# Antibody Fv design against an RNHCP domain-containing protein

The target is an RNHCP domain-containing protein from the Terrabacteria group.

Target sequence: MSHSGTPISRLSTFTCVRCGLTVCVTTPDAVPRTHCPNCLAGRHGRCDARTHPIAVAVQRDGDWMLIHRCTGCDRLEAGPVASDDNQLLLIRIAVKPLAQPPFPLEHLAHL

Starting Fv, numbered sequentially along each chain: VH: QVQLVQSGAEVKKPGASVKVSCKAFGYTSTDYRMHWVRQAPGQGLEWVGWISIGDGGTNYAQKFQGRVTMTRDTSISTAYMELSRLRSDDTAVYYCARSIEELPILPIWGQGTMVTVSS VL: DIQMTQSPSSVSASVGDRVTIACRASESIDFFLNWYQQRPGKAPQLLIYATSRLHSGVPSRFSGSGSGTDFTLTINSLQPEDFATYYCQQGDSPPYTFGGGTKLEIK

Structure prediction before any mutation:
Amino acid sequence: MSHSGTPISRLSTFTCVRCGLTVCVTTPDAVPRTHCPNCLAGRHGRCDARTHPIAVAVQRDGDWMLIHRCTGCDRLEAGPVASDDNQLLLIRIAVKPLAQPPFPLEHLAHL
Amino acid sequence: QVQLVQSGAEVKKPGASVKVSCKAFGYTSTDYRMHWVRQAPGQGLEWVGWISIGDGGTNYAQKFQGRVTMTRDTSISTAYMELSRLRSDDTAVYYCARSIEELPILPIWGQGTMVTVSS
Amino acid sequence: DIQMTQSPSSVSASVGDRVTIACRASESIDFFLNWYQQRPGKAPQLLIYATSRLHSGVPSRFSGSGSGTDFTLTINSLQPEDFATYYCQQGDSPPYTFGGGTKLEIK
């Protein structure tokens, strides 16, 4: 029993500050999360600013990567797509109406 | 097709300023950044900075900080780069190039504007 | 600032040859590496983005590979129109620096 009265919630879950979802700190694949599975927002470890998803990239092996831009330093970061990530939002990011789409879309049919 | 058309060549004396324009033609959103890249005669490409067309935010290479100002006028689809206190080593072709949204990937380039600085 | 080093600075090759051009970043840029072609007197043109993705309309004889700090542009079956200067550019963080260029000359 904790003699400080402090909850243990920060060891196993976090609450997304953008959308309010409370989720396990690990994905269903048992790896640490790099972003919220609902709104796909993240945090840049180097400068501690928020990151927002701007693109989906497909690696040579067919794996999807989610591209975030740091709002603090403009750096791009690529991270793996989690199995419980919001698929509708992933598709919207991948197909955003642009004059020239940023990345190939050949693997969207797998969602 | 989106095209970028830049203003004509400029000849300037040291200490003067130059303002290069870059007008976008064709259907475009404002959800992108206009980058500026220069190339001295016989030399490689040098990144100057970008301006966000959507909100007017800028990012300049440190070498140009304090001498470059980038602006845009969305009502006429035109971006501008002004470089002040010109020196002879500012002699270059200045290109505007449009990004893919916030990605620093430059698929669309203007034709370039030669700026010559000579005493 | 991230420095980009290209090698070689120039190369001579014959039509039909396979040519490789190297680009090295002074620190990891993940896969955020673009390649541009510049013909004499013309603006640069995007060839490849995100290391290996061909821009629309670029012939399949061009390919890119690498990750982290070491990247390669490959031209298979060199054609006369490939006579140009090639630049890499890092897209990881500003300033978005270019390599020094590689001039490809057809023998």
């Amino acid at each position: 029993m904790s003699h400080s009265g402090t909850p243990i919630s920060r060891l196993s879950t976090f609450t997304c500050v953008r959308c309010g979802l409370t989720v396990c700190v690990t994905t269903p694949d048992a790896v640490p999360r790099t972003h919220c599975p609902n709104c796909l927002a993240g945090r840049h470890g180097r400068c501690d600013a928020r990151t927002h998803p701007i693109a989906v990239a497909v690696q040579r092996d067919g794996d999807w990567m989610l591209i975030h831009r740091c709002t603090g330093c403009d750096r791009l970061e690529a991270g793996p797509v989690a199995s419980d990530d919001n698929q509708l939002l992933l598709i919207r990011i991948a197909v955003k109406p642009l004059a020239q789409p940023p990345f190939p879309l050949e693997h969207l049919a797998h969602l | 097709q989106v095209q970028l058309v830049q203003s004509g060549a400029e000849v300037k004396k040291p200490g003067a300023s130059v303002k290069v324009s870059c007008k976008a033609f064709g259907y475009t959103s404002t959800d992108y950044r206009m980058h500026w890249v220069r190339q001295a005669p016989g030399q490689g490409l040098e990144w100057v900075g970008w301006i966000s067309i959507g909100d007017g935010g800028t990012n300049y290479a440190q070498k140009f900080q304090g001498r470059v100002t980038m602006t845009r006028d969305t009502s006429i689809s035109t971006a501008y780069m002004e470089l002040s206190r010109l020196r002879s080593d500012d002699t270059a072709v200045y290109y505007c190039a449009r990004s893919i949204e916030e990605l620093p990937i430059l698929p669309i380039w203007g034709q370039g504007t030669m700026v010559t600085v000579s005493s | 600032d991230i420095q980009m080093t290209q090698s070689p600075s120039s190369v001579s090759a014959s039509v039909g040859d396979r040519v490789t051009i190297a680009c090295r970043a002074s620190e990891s840029i993940d896969f955020f590496l673009n390649w541009y072609q510049q013909r004499p007197g013309k603006a640069p043109q995007l060839l490849i983005y995100a290391t290996s993705r061909l821009h629309s309309g670029v012939p399949s004889r061009f390919s890119g590979s690498g990750s982290g700090t070491d990247f390669t542009l490959t031209i298979n079956s060199l054609q006369p129109e490939d006579f140009a200067t090639y630049y890499c550019q890092q897209g990881d963080s500003p300033p978005y620096t270019f390599g020094g260029g590689t001039k490809l000359e057809i023998k």

All structures and binding outcomes here are computer predictions, not measurements.

## Light chain loops and CDR-H3

Round 1 makes the replacement light H55Q, and the modelled interaction is essentially unchanged. Neither histidine nor glutamine keeps a contact with the target from this CDR-L2 position. The starting Fv remains the working design.

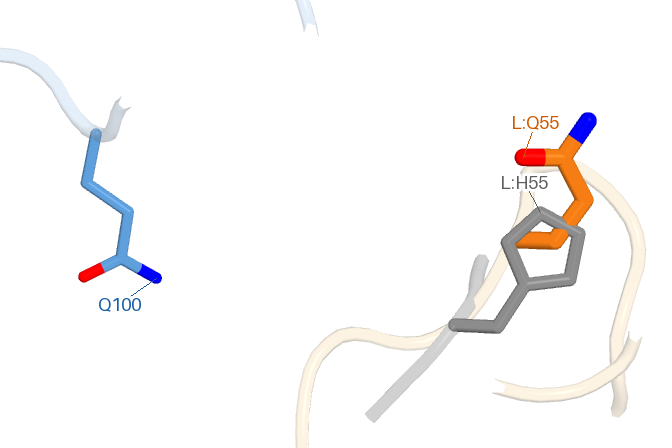
Light H55Q is shown with target Q100, with the old side chain in gray, the new one in orange and the target in blue. In every panel, a dashed line is a polar contact in that particular model; the text goes by what most predictions agree on, which may be fewer bonds.

In round 2, light F31Y is disfavored by the calculation. This CDR-L1 phenylalanine rests on a nonpolar patch formed by target A57, I67 and A78. Tyrosine adds only a hydroxyl, which may be costly to bury there, but the variant's placement is too uncertain to confirm that.

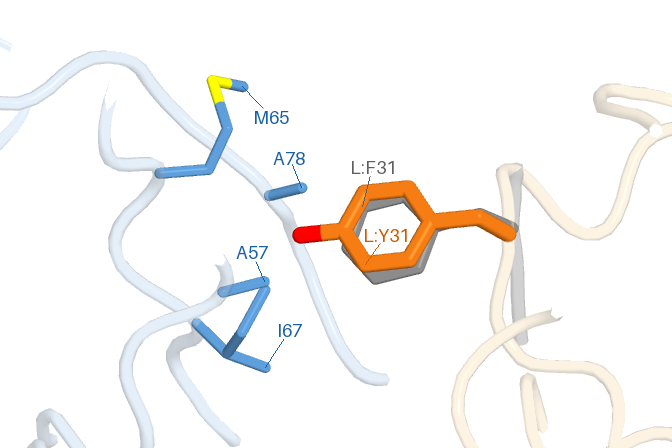
Light F31Y is shown with target A57, M65, I67 and A78.

Round 3 tries light F32S/Y49A/R53L, and the modelled interaction gets weaker. In the working design, light F32 lies against target I67 and L76, light Y49 in the framework grazes target P101, and light R53 hydrogen-bonds to the backbone of target V58. The replacements strip away aromatic surface and a hydrogen-bond donor together. No reliable pose results, and the blame cannot be divided among them.

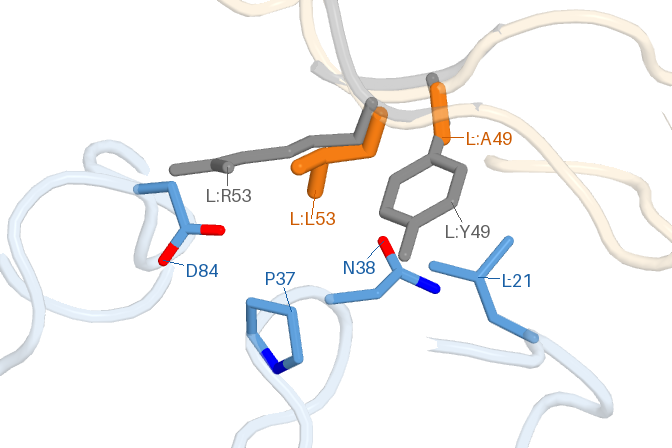
Light R53L and Y49A appear with target L21, P37, N38 and D84, with the old binder superimposed on the new pose.

Heavy L103I, in round 4, weakens the predicted interaction. The CDR-H3 leucine sits against target I54. Isoleucine is equally large and nonpolar but branches closer to the backbone, so shape probably matters here, although the variant gives no dependable structure to inspect.

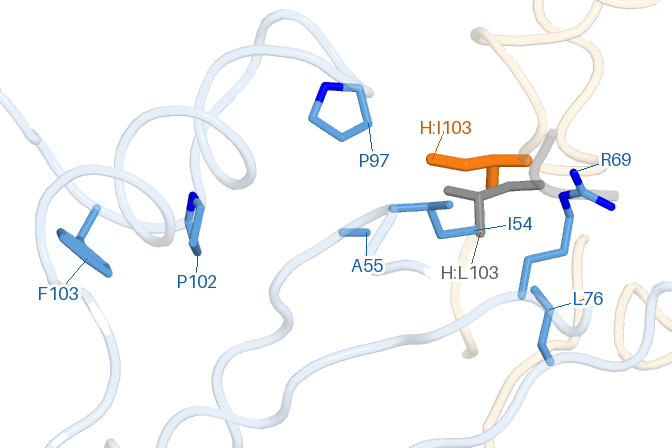
Heavy L103I is shown among target I54, A55, R69, L76 and P97.

Round 5 combines heavy I100P with light F32H/D92R, and the calculation disfavors the set. Heavy I100 normally touches target P102, and light F32 covers target I67 and L76. Light D92, in CDR-L3, forms a salt bridge with target R75. Arginine there could repel that partner, while proline could bend CDR-H3 and histidine makes a nonpolar contact more polar. With the new pose uncertain, any of these may contribute.

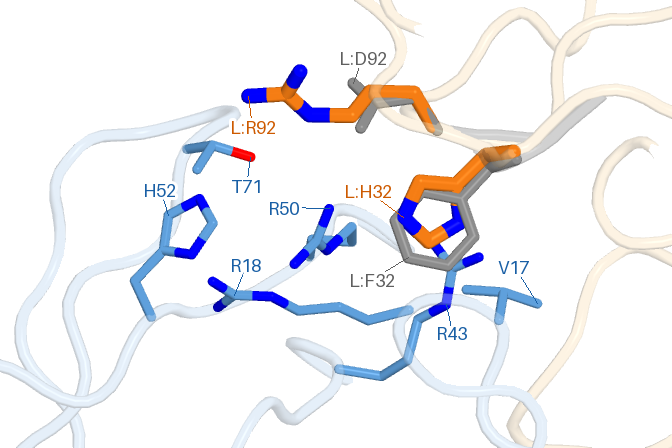
Light D92R and F32H appear with target V17, R18, R43, R50, H52 and T71, with the old binder superimposed on the new pose.

## The rim and the contacts with target K96

With heavy D31N/P107Q and light S52E in round 6, the modelled interaction gets weaker. Heavy D31 in CDR-H1 only brushes target K96, and the other two positions have no lasting contact. The variant cannot be placed with confidence, and the old contacts do not explain why.

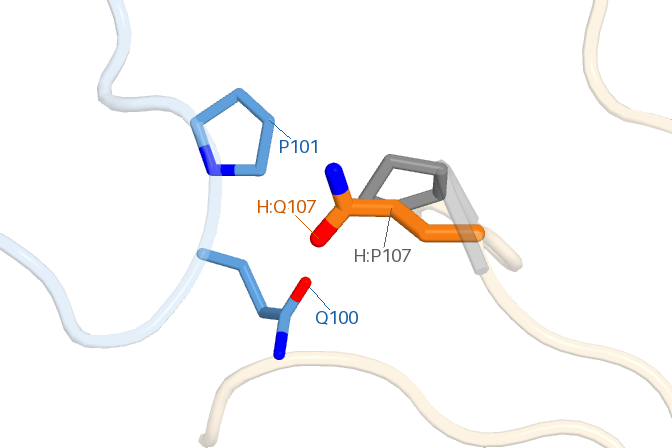
Heavy P107Q is shown with target Q100 and P101.

Round 7 introduces heavy I53T/E101N and light P94S, a combination the calculation disfavors. Heavy E101 in CDR-H3 pairs with target K96 in a salt bridge, light P94 leans on target D74, and heavy I53 has no regular partner. Asparagine removes a charge and serine may loosen CDR-L3, but the unsettled pose and joint replacements leave the cause open.

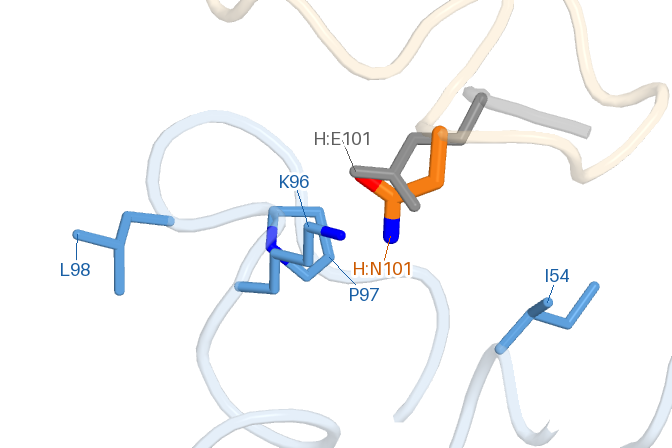
Heavy E101N is shown with target I54, K96, P97 and L98.

Light Y49R, in round 8, leaves predicted binding about level. The framework tyrosine makes only glancing contact with target P101, and arginine finds no stable partner. The position appears to contribute little, and the replacement is not kept.

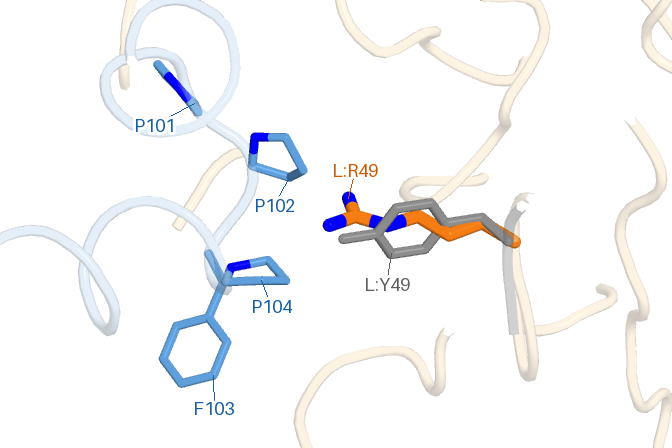
Light Y49R is shown with target P101, P102, F103 and P104.

## Around target R69, D74 and R75

Round 9 joins heavy R33L to light Y49F/G91V, and the modelled interaction weakens. Heavy R33 in CDR-H1 forms a salt bridge with target D74 while lying against the like-charged target R69. Light Y49 and G91 just reach target P101 and L76, respectively. Leucine cannot keep the salt bridge, and valine may crowd CDR-L3, though there is no trustworthy new pose to test either idea.

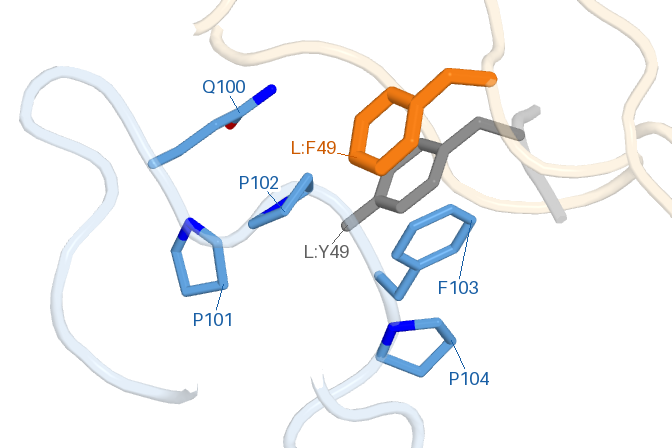
Light Y49F is shown with the target stretch from Q100 to P104.

The calculation disfavors light F31W/D92W/P94F in round 10. The original residues meet the target's A57, I67 and A78 patch, its R75 and L76, and its D74, respectively. Each becomes a larger aromatic, and the Fv no longer docks convincingly. Crowding at sites that are already in contact is a plausible reason.

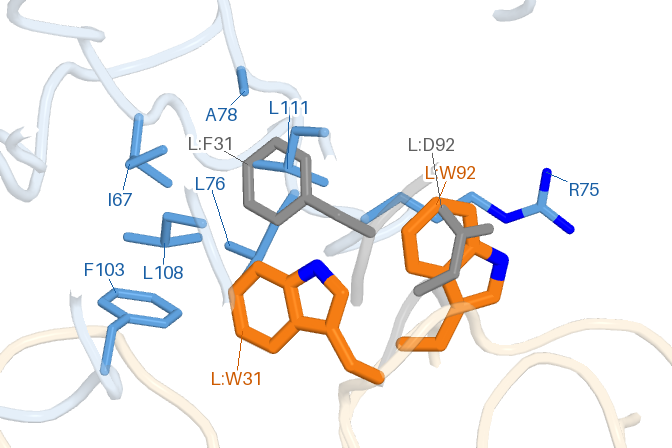
Light D92W and F31W are shown with target I67, R75, L76 and A78.

Round 11 makes heavy E101W with light P94K/Y96K, and predicted binding falls. Heavy E101 had paired with target K96, while light P94 touched target D74 and light Y96 hydrogen-bonded to it. Lysines might seem suited to that aspartate, but no well-defined complex emerges. Either they fit poorly or any benefit is outweighed by the bulky tryptophan.

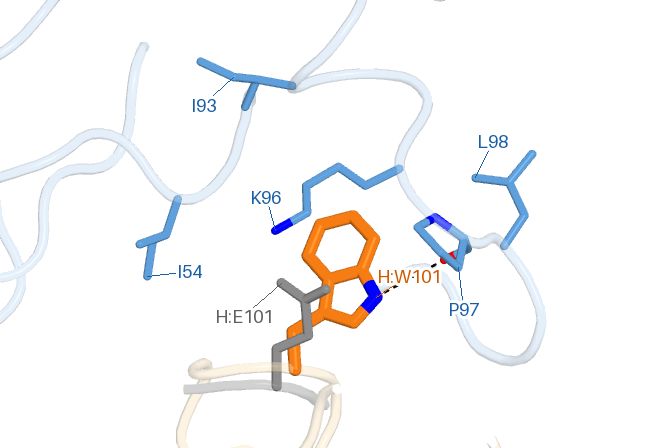
Heavy E101W is shown with target I54, I93, K96, P97 and L98.

Heavy R33Y stands alone in round 12, and the modelled interaction gets weaker. Tyrosine removes the positive charge beside target R69 but also gives up the salt bridge to target D74, and its own contacts are uncertain. Together with the leucine in round 9, this suggests that the salt bridge is worth the nearby repulsion.

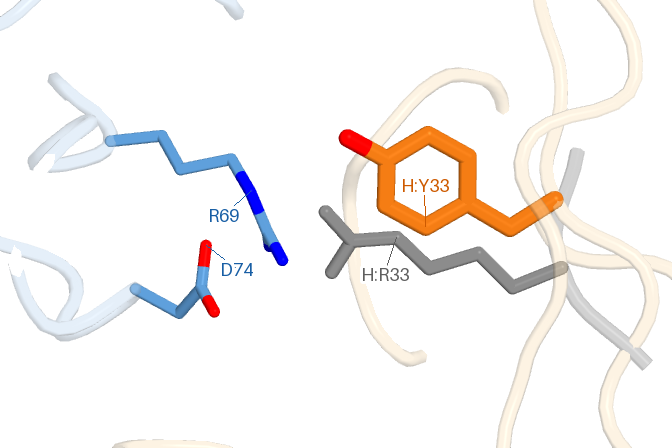
Heavy R33Y is shown with target R69 and D74.

## CDR-L2, CDR-H2 and CDR-L1

Round 13 tests light R53V, which the calculation disfavors. The CDR-L2 arginine donates a hydrogen bond to the backbone of target V58, something a valine side chain cannot do. The new pose is unreliable, but losing that bond would fit both this result and the leucine in round 3.

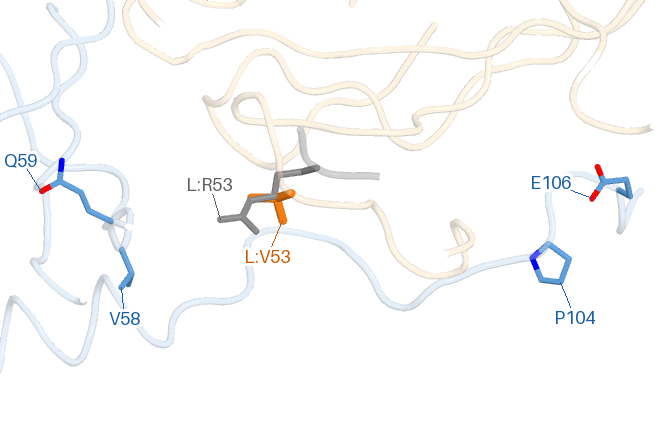
Light R53V is shown with target V58, Q59, P104 and E106.

In round 14, heavy W50H lowers predicted binding. The CDR-H2 tryptophan only skims target D74, so direct contact explains little of the loss or of the poorly defined pose. Its large ring may instead help support the neighboring loops.

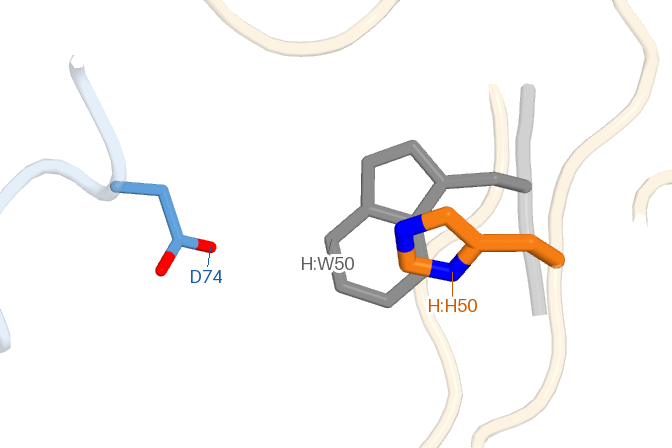
Heavy W50H is shown with target D74.

Light F32L follows in round 15, and the modelled interaction weakens. Phenylalanine covers target I67 and L76, whereas the leucine variant has no settled placement. Serine and histidine also appeared here in disfavored sets. Since leucine is still nonpolar, the broad, flat shape of the phenyl ring probably matters too.

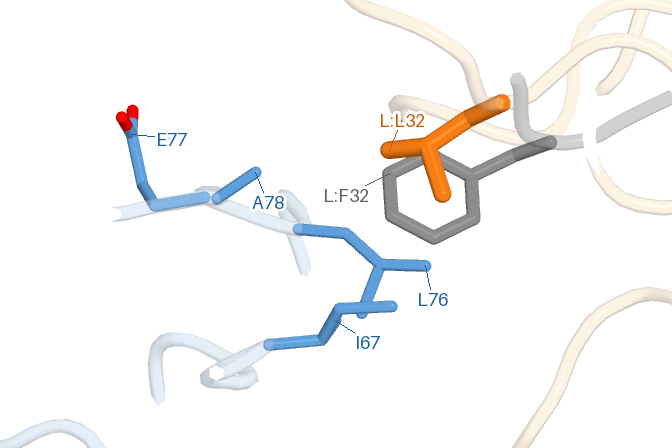
Light F32L is shown with target I67, L76, E77 and A78.

## CDR-H3, CDR-L3 and their neighbors

Round 16 makes heavy E101G, and the modelled interaction gets stronger. The salt bridge to target K96 gives way to a backbone hydrogen bond with target Q100. The pose shifts, bringing heavy Y27 against target P101 and costing heavy E102 its backbone hydrogen bond with target R69.

Glycine may let CDR-H3 adopt a shape that larger residues hinder. That would fit the disfavored sets containing asparagine and tryptophan here, although both carried other replacements. Heavy E101G enters the working design.

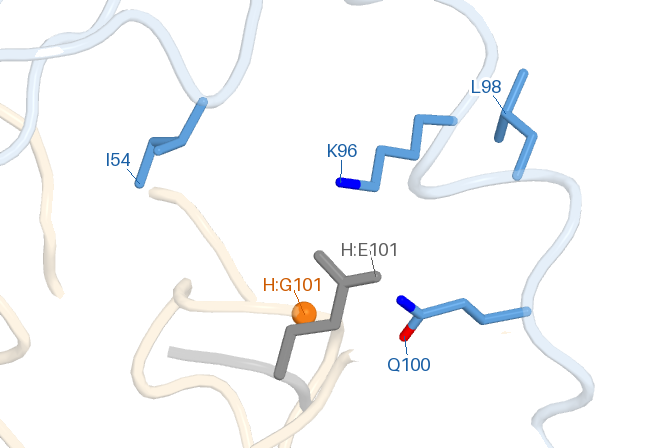
Heavy E101G is shown with target I54, K96, L98 and Q100.

Round 17 adds light D92Q, and the modelled interaction becomes much stronger. Aspartate had a salt bridge with target R75, and glutamine makes a hydrogen bond to it instead. The residue still lies against that arginine and keeps its backbone-to-backbone bond with target L76, while its side chain now also bonds to the L76 backbone.

Glutamine is longer than aspartate and can donate as well as accept hydrogen bonds, which probably lets it serve both partners. The bulkier arginine and tryptophan were tried here only within disfavored sets. Light D92Q is carried forward alongside heavy E101G.

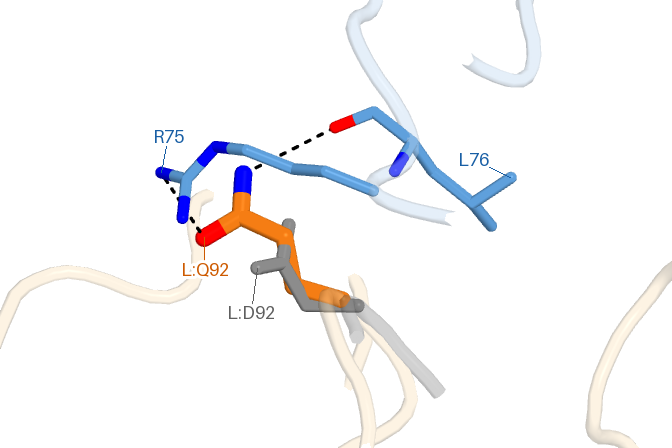
Light D92Q is shown with target R75 and L76.

Round 18 combines heavy S99A with light H55Q/Y96F, and the calculation favors it. Heavy S99 had no consistent contact, and alanine just reaches target Q100. Light H55, which by now rests on target P102, becomes a glutamine that only grazes it. Light Y96 had hydrogen-bonded to both the side chain and backbone of target D74, and phenylalanine keeps only a faint touch.

Elsewhere, heavy Y27 gains contact with target F103, and heavy I100 with target Q100. The benefit may come from this added packing, but no single replacement can be credited, and light H55Q was neutral alone in the starting Fv. All three join the working design.

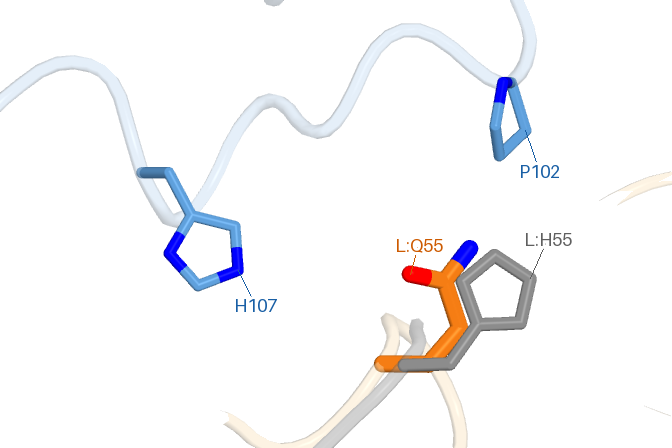
Light H55Q is shown with target P102 and H107.

## The whole interface

The best design carries heavy S99A/E101G and light H55Q/D92Q/Y96F. Its predicted interaction is far stronger than that of the starting Fv, and its interface is modelled with confidence.

Final sequences: VH: QVQLVQSGAEVKKPGASVKVSCKAFGYTSTDYRMHWVRQAPGQGLEWVGWISIGDGGTNYAQKFQGRVTMTRDTSISTAYMELSRLRSDDTAVYYCARAIGELPILPIWGQGTMVTVSS VL: DIQMTQSPSSVSASVGDRVTIACRASESIDFFLNWYQQRPGKAPQLLIYATSRLQSGVPSRFSGSGSGTDFTLTINSLQPEDFATYYCQQGQSPPFTFGGGTKLEIK

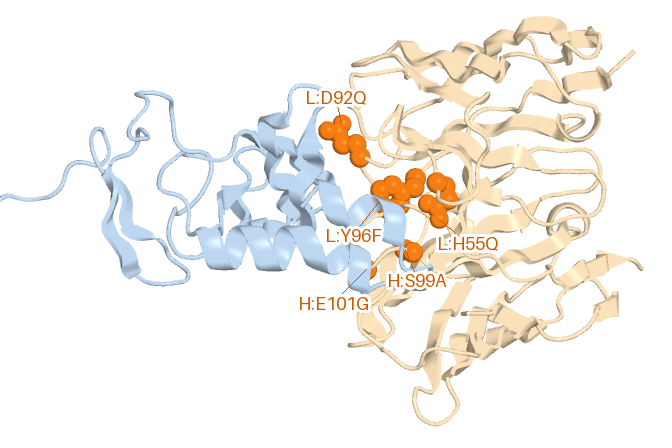
The whole final complex is shown with the target in pale blue, the binder in pale orange and the side chains that differ from the start as orange spheres.

The predictions favor closely fitted nonpolar side chains on the target's strands. Light F31 and F32 together cover target A57, I67, L76 and A78, and heavy L103 meets target I54 and A55. Even conservative replacements at these binder positions are disfavored.

Around that patch, they favor specific polar partners. Heavy R33 and W50 engage target D74, light R53 reaches the backbone of target V58, and a neutral amide at light 92 bonds to target R75 and L76. Heavy E102 with target H52 and R69, heavy D31 with target K96, and light E27 with target R75 also appear in the final model, though none is tested alone.

Along the target's P97 to F103 stretch, the favored design has glycine at heavy 101 and nonpolar contacts from heavy V2, Y27, I100, P107 and I108, with heavy R98 bonding to target Q100. The calculation argues against reshaping the nonpolar core or removing heavy R33, heavy W50 or light R53, and it disfavors the sets that put large aromatics or positive charges into CDR-L3. Salt bridges need judging individually, since predicted binding improves when those at heavy 101 and light 92 give way to glycine and glutamine.